# Shaping a minibinder for an enterococcal PRD domain

The target is a PRD domain-containing protein from Enterococcus sp. 8G7_MSG3316, possibly just one of its domains: MGIESVDKYLYLLSGFKLKESLKELINRLEQEFILVFENSTVLSILVHTAYLIERLLLNGNELVYPDKEKYAATKIISMKNALSEIENQFSIHISEDECRFMLDIIYQK

The starting binder has 88 residues: GEEEEDEEEREAERIVPRMADNANDFFALFRELTGEDDPEDLKDIFLEVFRRVLDRYFPDNDDLSDRTFERLEPIIDERMEELEELRR

Computed backbone of the complex, before any changes:
Amino acid sequence: MGIESVDKYLYLLSGFKLKESLKELINRLEQEFILVFENSTVLSILVHTAYLIERLLLNGNELVYPDKEKYAATKIISMKNALSEIENQFSIHISEDECRFMLDIIYQK
Amino acid sequence: GEEEEDEEEREAERIVPRMADNANDFFALFRELTGEDDPEDLKDIFLEVFRRVLDRYFPDNDDLSDRTFERLEPIIDERMEELEELRR
Repeated sequence: MGIESVDKYLYLLSGFKLKESLKELINRLEQEFILVFENSTVLSILVHTAYLIERLLLNGNELVYPDKEKYAATKIISMKNALSEIENQFSIHISEDECRFMLDIIYQK
Repeated sequence: GEEEEDEEEREAERIVPRMADNANDFFALFRELTGEDDPEDLKDIFLEVFRRVLDRYFPDNDDLSDRTFERLEPIIDERMEELEELRR
């Protein structure tokens, strides 16, 4: 039927607010984890995080990570730190399992 | 939702047009961040990334993920062709 107001908000912001937030995120992840991302990893982060934000803004399901013990707590804390500005900017809460999926992206290459 | 299968199908129907609408924005942002501008190199990367996003959205429904990707793939191909035309 119609697009919800949140959907219109995301379309209006995709060229400005979301873009700036994702650029900042790439830099913050490289700094926090002391990594230099390949092009495919950069694109994976951009696409995954954009739809993560959309999913959480629409009260969609949070993803469930199957192997809770794969990453040490310190890596999860570092990822929470790197994502905290996005949580603030979009007024969302990013779960530890979502952090685990982000760790898969930055390390699985 | 209470009818989980219907909700997943509706989510898939919403994702395809959003990914299609957003593809040019992702291409532009990716080029800005990396300096990479060759659509042929980017095409395989984009398809793999969108495939992984769909798999994460529908982790227990491989059939839906496969069908959704089949709808999205030609749209991504078209967007990459458009980018190639603009570079020439």

The site is mostly helical. Target Leu43, Leu46, Val47 and Tyr51 offer a largely nonpolar surface to the binder's first two helices, with Lys19, Lys23, Glu54 and Arg55 supplying charges nearby. All structures and binding effects here are model predictions, not experimental results.

Each design is compared with the template, the best sequence so far. Substitutions always belong to the binder.

## Leucine in place of Ile45

Ile45, in the second helix, rests against target Ser40 and Leu43. Does moving its branch point matter?

Predicted binding is improved, and this design becomes the template. Leucine has the same partners, so the contacts do not explain the gain, though leucine generally suits helices better.

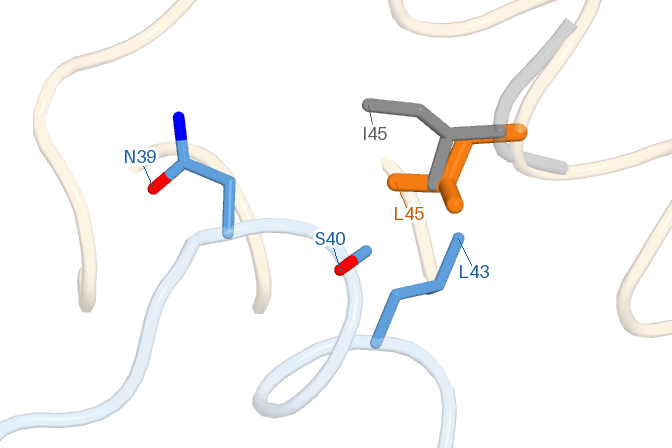
Leucine in place of Ile45 near target Asn39, Ser40 and Leu43, with the old side chain gray, the new orange and target residues blue. Dashes in these pictures mark polar contacts in a single prediction; the discussion ignores those that don't recur across predictions.

## Phenylalanine in place of Leu29

Leu29, in the first helix, meets target Leu22, Lys23 and Leu46. How does an aromatic ring fare here?

Predicted binding is reduced, so leucine stays. The ring keeps those neighbors and adds target Lys19, but may fit less comfortably among them.

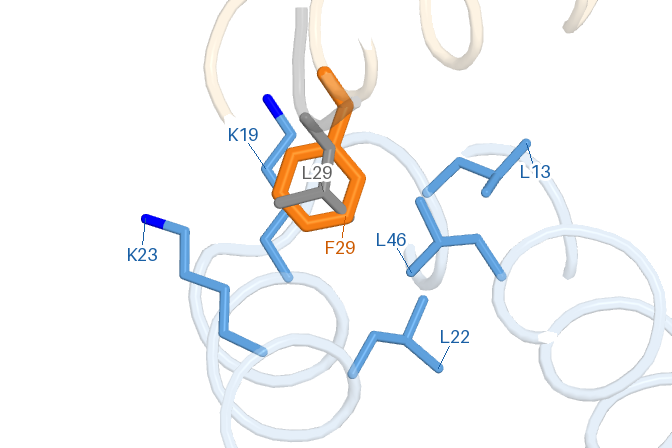
Phenylalanine in place of Leu29, with target Lys19, Leu22, Lys23 and Leu46.

## Alanine in place of Phe50

Phe50, in the second helix, covers target Val47. What happens without its ring?

The substitution reduces predicted binding and is dropped. Alanine makes no lasting target contact, and binder Val53 loses target Tyr51. New contacts from binder Arg18 and Asp25 apparently cannot replace that nonpolar packing.

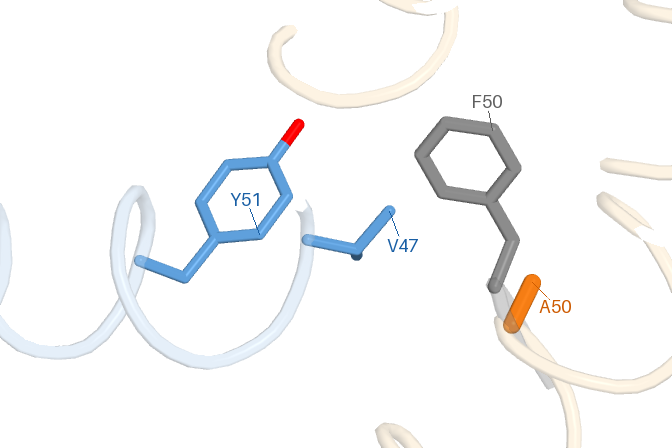
Alanine in place of Phe50, with target Val47 and Tyr51.

## Tyrosine in place of Phe30, alanine of Leu45 and Phe50, isoleucine of Val53

Phe30 touches target Asn39, Val42, Leu43 and Leu46. Leu45 meets target Ser40 and Leu43, Phe50 meets Val47, and Val53 meets Tyr51. What follows from enlarging some side chains while trimming others?

Predicted binding is greatly reduced, and the template stands. The binder cannot be placed reliably. Ala50, already unfavorable alone, probably contributes.

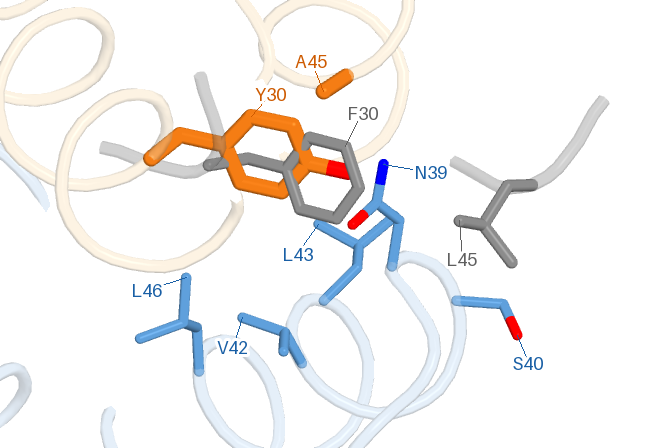
Tyrosine in place of Phe30 and alanine of Leu45, with target Asn39, Ser40, Val42, Leu43 and Leu46.

## Histidine in place of Asn22, alanine of Leu33, phenylalanine of Leu45

Asn22 hydrogen-bonds to target Tyr51, Leu33 touches target Lys23 and Leu46, and Leu45 lies against target Ser40 and Leu43. How does resizing all three work out?

This design is set aside, its predicted binding sharply reduced. No dependable binding arrangement emerges, and the loss cannot be traced to one substitution.

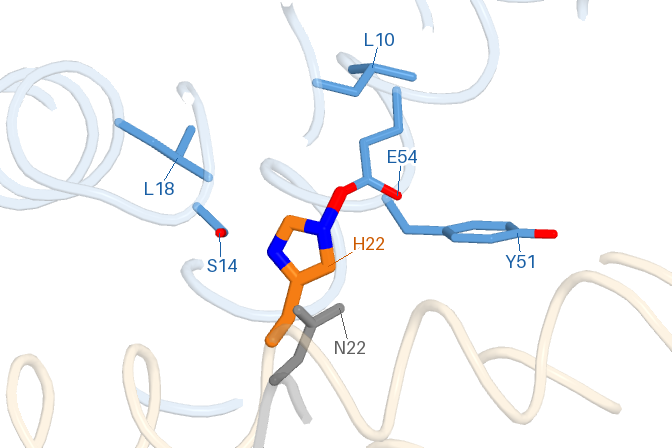
Histidine in place of Asn22, with target Leu10, Ser14, Tyr51 and Glu54.

## Valine in place of Glu4, aspartate of Arg52

Glu4 has no regular target partner, and Arg52 only grazes target Ser44. Can such peripheral positions matter?

Predicted binding is improved, and both substitutions enter the template. Val4 stays clear of the target, while Asp52 brushes target His48. Binder Val53 gains target His48 and binder Arg56 gains target Phe101, suggesting that the second helix settles better.

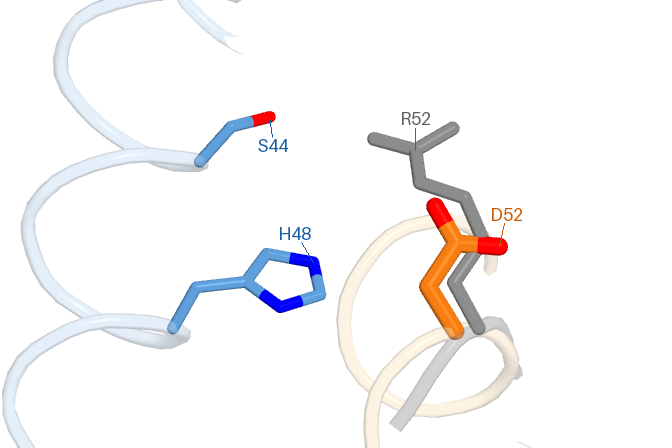
Aspartate in place of Arg52, with target Ser44 and His48.

## Tyrosine in place of Leu45, isoleucine of Val49, glutamate of Arg56

Along the second helix, Leu45 meets target Ser40 and Leu43, Val49 meets target Leu43, Ser44 and Val47, and Arg56 meets target His48, Leu63 and Phe101. What do extra bulk and a reversed charge bring?

Predicted binding is essentially unchanged, so the template remains. Ile49 adds target His48 and Glu56 forms a salt bridge with target Arg55. However, Glu56 gives up target His48 and Phe101, and Tyr45 loses target Leu43. Gains and losses may cancel.

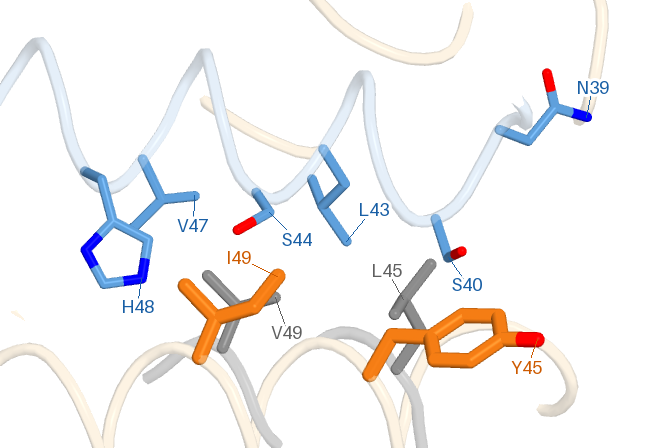
Isoleucine in place of Val49 and tyrosine of Leu45, with target Ser40, Leu43, Ser44, Val47 and His48.

## Isoleucine in place of Val53

Val53 sits against target His48 and Tyr51. What difference does one more carbon make?

It reduces predicted binding, and valine stays. Isoleucine trades target His48 for Val47. Binder Asp52 gains a hydrogen bond to target His48, but binder Asn22 loses target Leu13 and binder Glu36 its bond to target Asn39. With these neighbors, the added bulk may shift the binder.

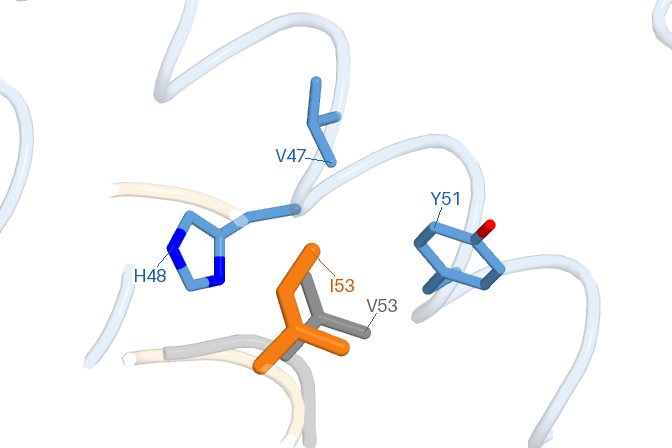
Isoleucine in place of Val53, with target Val47, His48 and Tyr51.

## Isoleucine in place of Asn22

Asn22 touches target Leu13 and hydrogen-bonds to target Tyr51. How does a nonpolar side chain compare?

Predicted binding is greatly reduced, leaving the template as it is. Isoleucine touches target Tyr51 but cannot bond to its hydroxyl, and binder Phe26 loses that tyrosine too. The hydrogen bond probably helps align the first helix.

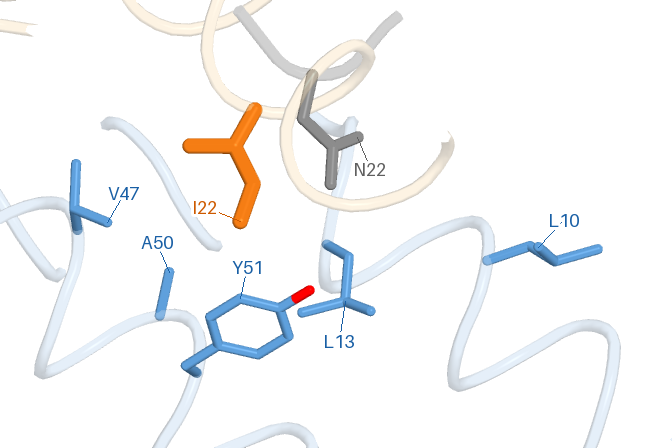
Isoleucine in place of Asn22, with target Leu13, Val47, Ala50 and Tyr51.

## Threonine in place of Arg18, serine of Asn22, phenylalanine of Asp25, isoleucine of Val49

Arg18 skims target Leu10, Asn22 bonds to target Tyr51, Asp25 meets target Ser14, and Val49 contacts target Leu43, Ser44 and Val47. What comes of changing them together?

With predicted binding improved, this becomes the template. Ser22 preserves the hydrogen bond, Thr18 also meets target Tyr51, and Ile49 keeps valine's partners. Phe25 spreads across target Gly15, Leu18, Lys19 and Leu22. Salt bridges join binder Arg14 to target Glu54 and binder Glu32 to target Lys19. Broader nonpolar coverage plausibly helps, though no substitution can be credited alone.

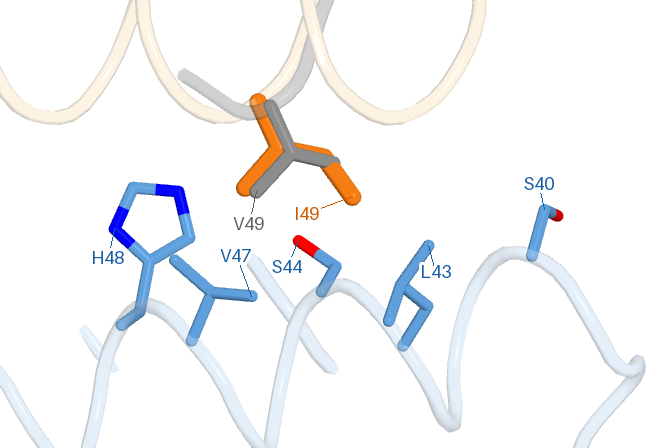
Isoleucine in place of Val49, with target Leu43, Ser44, Val47 and His48.

## Methionine in place of Asp21, aspartate of Phe25, valine of Leu33, glutamine of Glu36

Asp21 lacks a steady partner, while Phe25 covers the patch around target Leu18. Leu33 touches target Lys23 and Leu46, and the loop residue Glu36 bonds to target Asn39. How does rearranging charge and bulk play out?

Predicted binding is strongly reduced, and nothing carries forward. Met21 reaches target Tyr11, and Asp25 pairs with target Lys19, which binder Glu32 loses. Target Leu18 and Leu22 lose the ring, Val33 misses target Leu46, and Gln36 no longer bonds to target Asn39. Lost packing likely outweighs the gains.

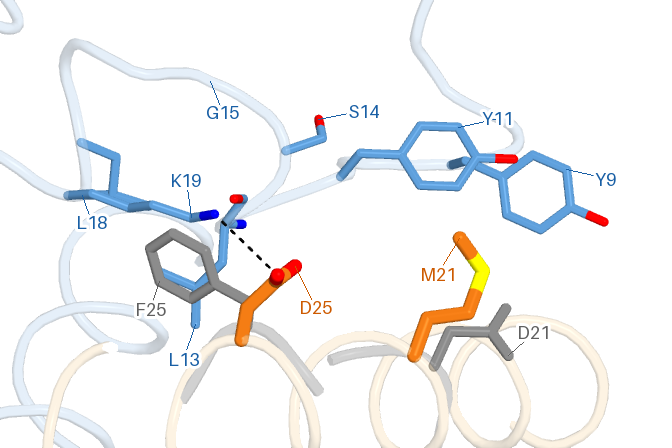
Aspartate in place of Phe25 and methionine of Asp21, with target Tyr11, Gly15, Leu18 and Lys19.

## Tyrosine in place of Phe30, isoleucine of Val53, glutamate of Arg56

Phe30 meets target Asn39, Val42 and Leu43, and Val53 meets target His48 and Tyr51. Arg56 bonds to target His48 and touches Leu63 and Phe101. How do these previously tried substitutions behave together?

They improve predicted binding and join the template. Tyr30 retains target Asn39 and Leu43, while binder Leu33 picks up target Val42. Glu56 pairs with target Arg55, and Ile53 spans target Val47, His48 and Tyr51. Since Ile53 was unfavorable in an earlier template, its effect seems to depend on its neighbors.

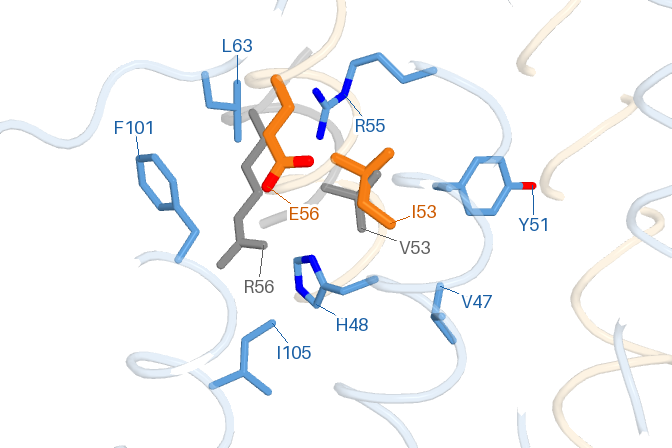
Glutamate in place of Arg56 and isoleucine of Val53, with target Val47, His48, Tyr51, Arg55 and Leu63.

## Tyrosine in place of Arg10 and Phe25, glutamine of Glu32, valine of Ile49

Arg10 touches target Ile3, and Phe25 lies on target Ser14, Leu18 and Lys19. Glu32 forms salt bridges with target Lys19 and Lys23, and Ile49 reaches from target Leu43 to His48. What do these mostly conservative changes do?

Predicted binding is much reduced, so the template holds. Tyr10 moves to target Met1 and Tyr25 bonds to the backbone of target Lys19. Neutral Gln32 loses the salt bridges, Val49 loses target His48, and binder Glu56 parts from target Arg55. Weaker charge pairing is one likely cause.

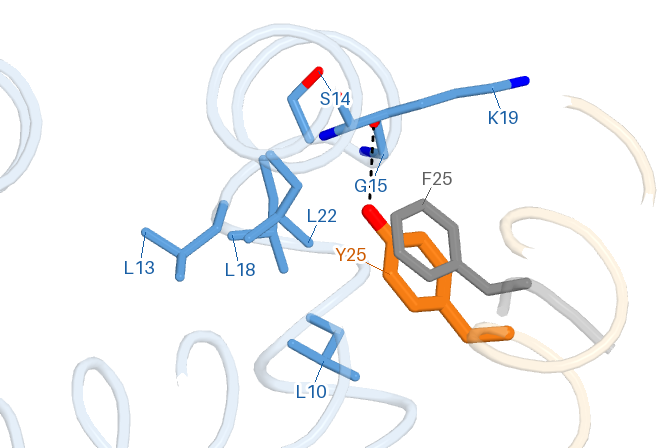
Tyrosine in place of Phe25, with target Ser14, Leu18, Lys19 and Leu22.

## Histidine in place of Glu11, leucine of Phe50, threonine of Ile53, valine of Tyr57

Glu11 grazes target Leu58. Phe50, Ile53 and Tyr57 all touch target Tyr51, and Tyr57 also hydrogen-bonds to target Glu54 and the backbone of target Tyr51 and Arg55. How do smaller side chains fare around this tyrosine?

A large reduction in predicted binding rules this design out. His11 finds no steady partner, and Leu50, Thr53 and Val57 make only glancing contacts. They are probably too short to enclose target Tyr51, and valine cannot supply the hydrogen bonds.

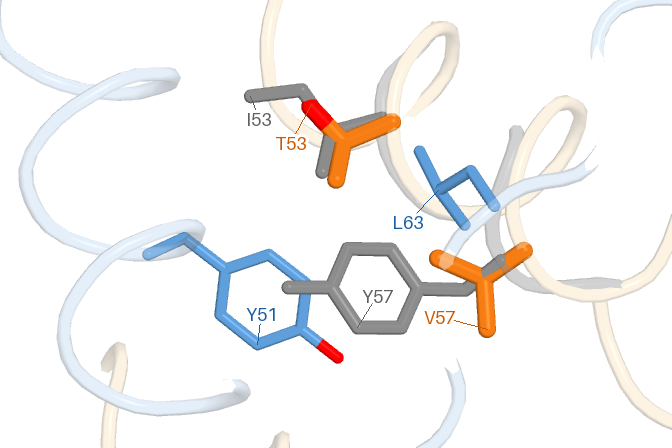
Valine in place of Tyr57 and threonine of Ile53 near target Tyr51 and Leu63, with the old binder laid onto the new pose.

## Valine in place of Tyr30, phenylalanine of Leu33, tryptophan of Phe46

Tyr30 meets target Asn39 and Leu43, Leu33 meets target Val42 and Leu46, and Phe46 meets target Leu43. What happens when bulk moves within this cluster?

Predicted binding is severely reduced, and the template is kept. The binder's position becomes uncertain, so no contacts can explain the result. A gap beside crowded rings is one possibility.

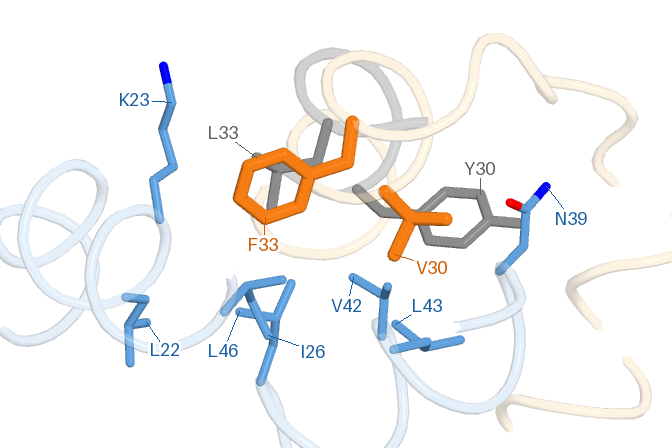
Phenylalanine in place of Leu33 and valine of Tyr30, with target Asn39, Val42, Leu43 and Leu46.

## Arginine in place of Glu7, glutamine of Tyr57

Glu7 has no lasting target contact, while Tyr57 lies against target Tyr51 and Arg55 and bonds to their backbone and to Glu54. How does a flexible polar side chain compare with the ring?

Predicted binding is reduced, and neither substitution is kept. Arg7 stays unengaged, Gln57 only brushes target Arg55, and binder Glu56 loses its salt bridge. Tyrosine's ring and hydroxyl probably secure this end of the interface.

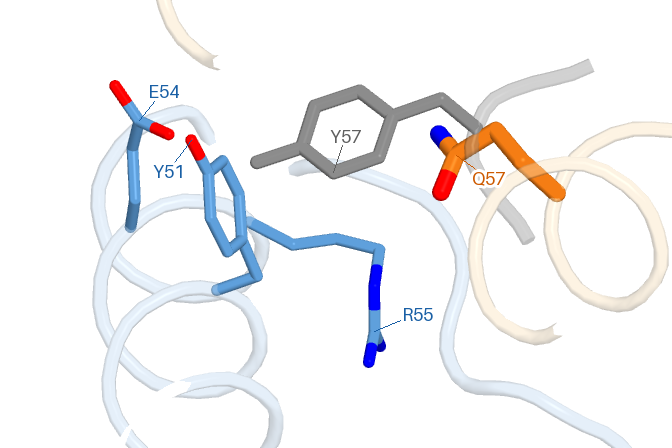
Glutamine in place of Tyr57, with target Tyr51, Glu54 and Arg55.

## What the target asks of a binder

The best design is the template that gained Tyr30, Ile53 and Glu56: GEEVEDEEEREAERIVPTMADSANFFFALYRELTGEDDPEDLKDLFLEIFRDILDEYFPDNDDLSDRTFERLEPIIDERMEELEELRR

It also carries Val4, Thr18, Ser22, Phe25, Leu45, Ile49 and Asp52. Its predicted binding is greatly improved over the start, with a confidently modelled interface.

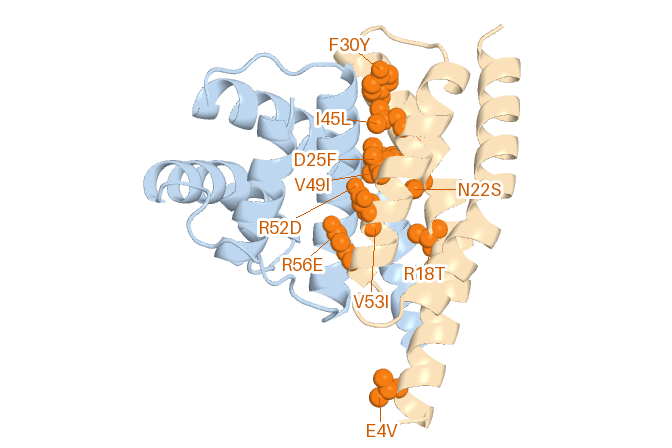
The final complex, with the target pale blue, the binder pale orange and side chains that differ from the start as orange spheres.

The predictions favor a broad, mostly nonpolar binder face. Phe26, Tyr30, Leu33, Leu45, Phe46 and Ile49 cover the target's Leu43, Leu46 and Val47, while Phe25 and Leu29 extend toward its Leu18 and Leu22. Around target Tyr51, they favor a small hydrogen-bonding side chain at binder position 22, phenylalanine at 50 and tyrosine at 57, with isoleucine at 53 depending on context.

At the rim, the favored design matches charges: binder Glu32 with target Lys19 and Lys23, binder Glu56 with target Arg55, and binder Arg14 with target Glu54.

The predictions argue against isoleucine at binder position 22, phenylalanine at 29 and alanine at 50. With less certainty, because other substitutions came along, they also discourage removing the ring at 25 or 57, shrinking Leu33 or neutralizing Glu32.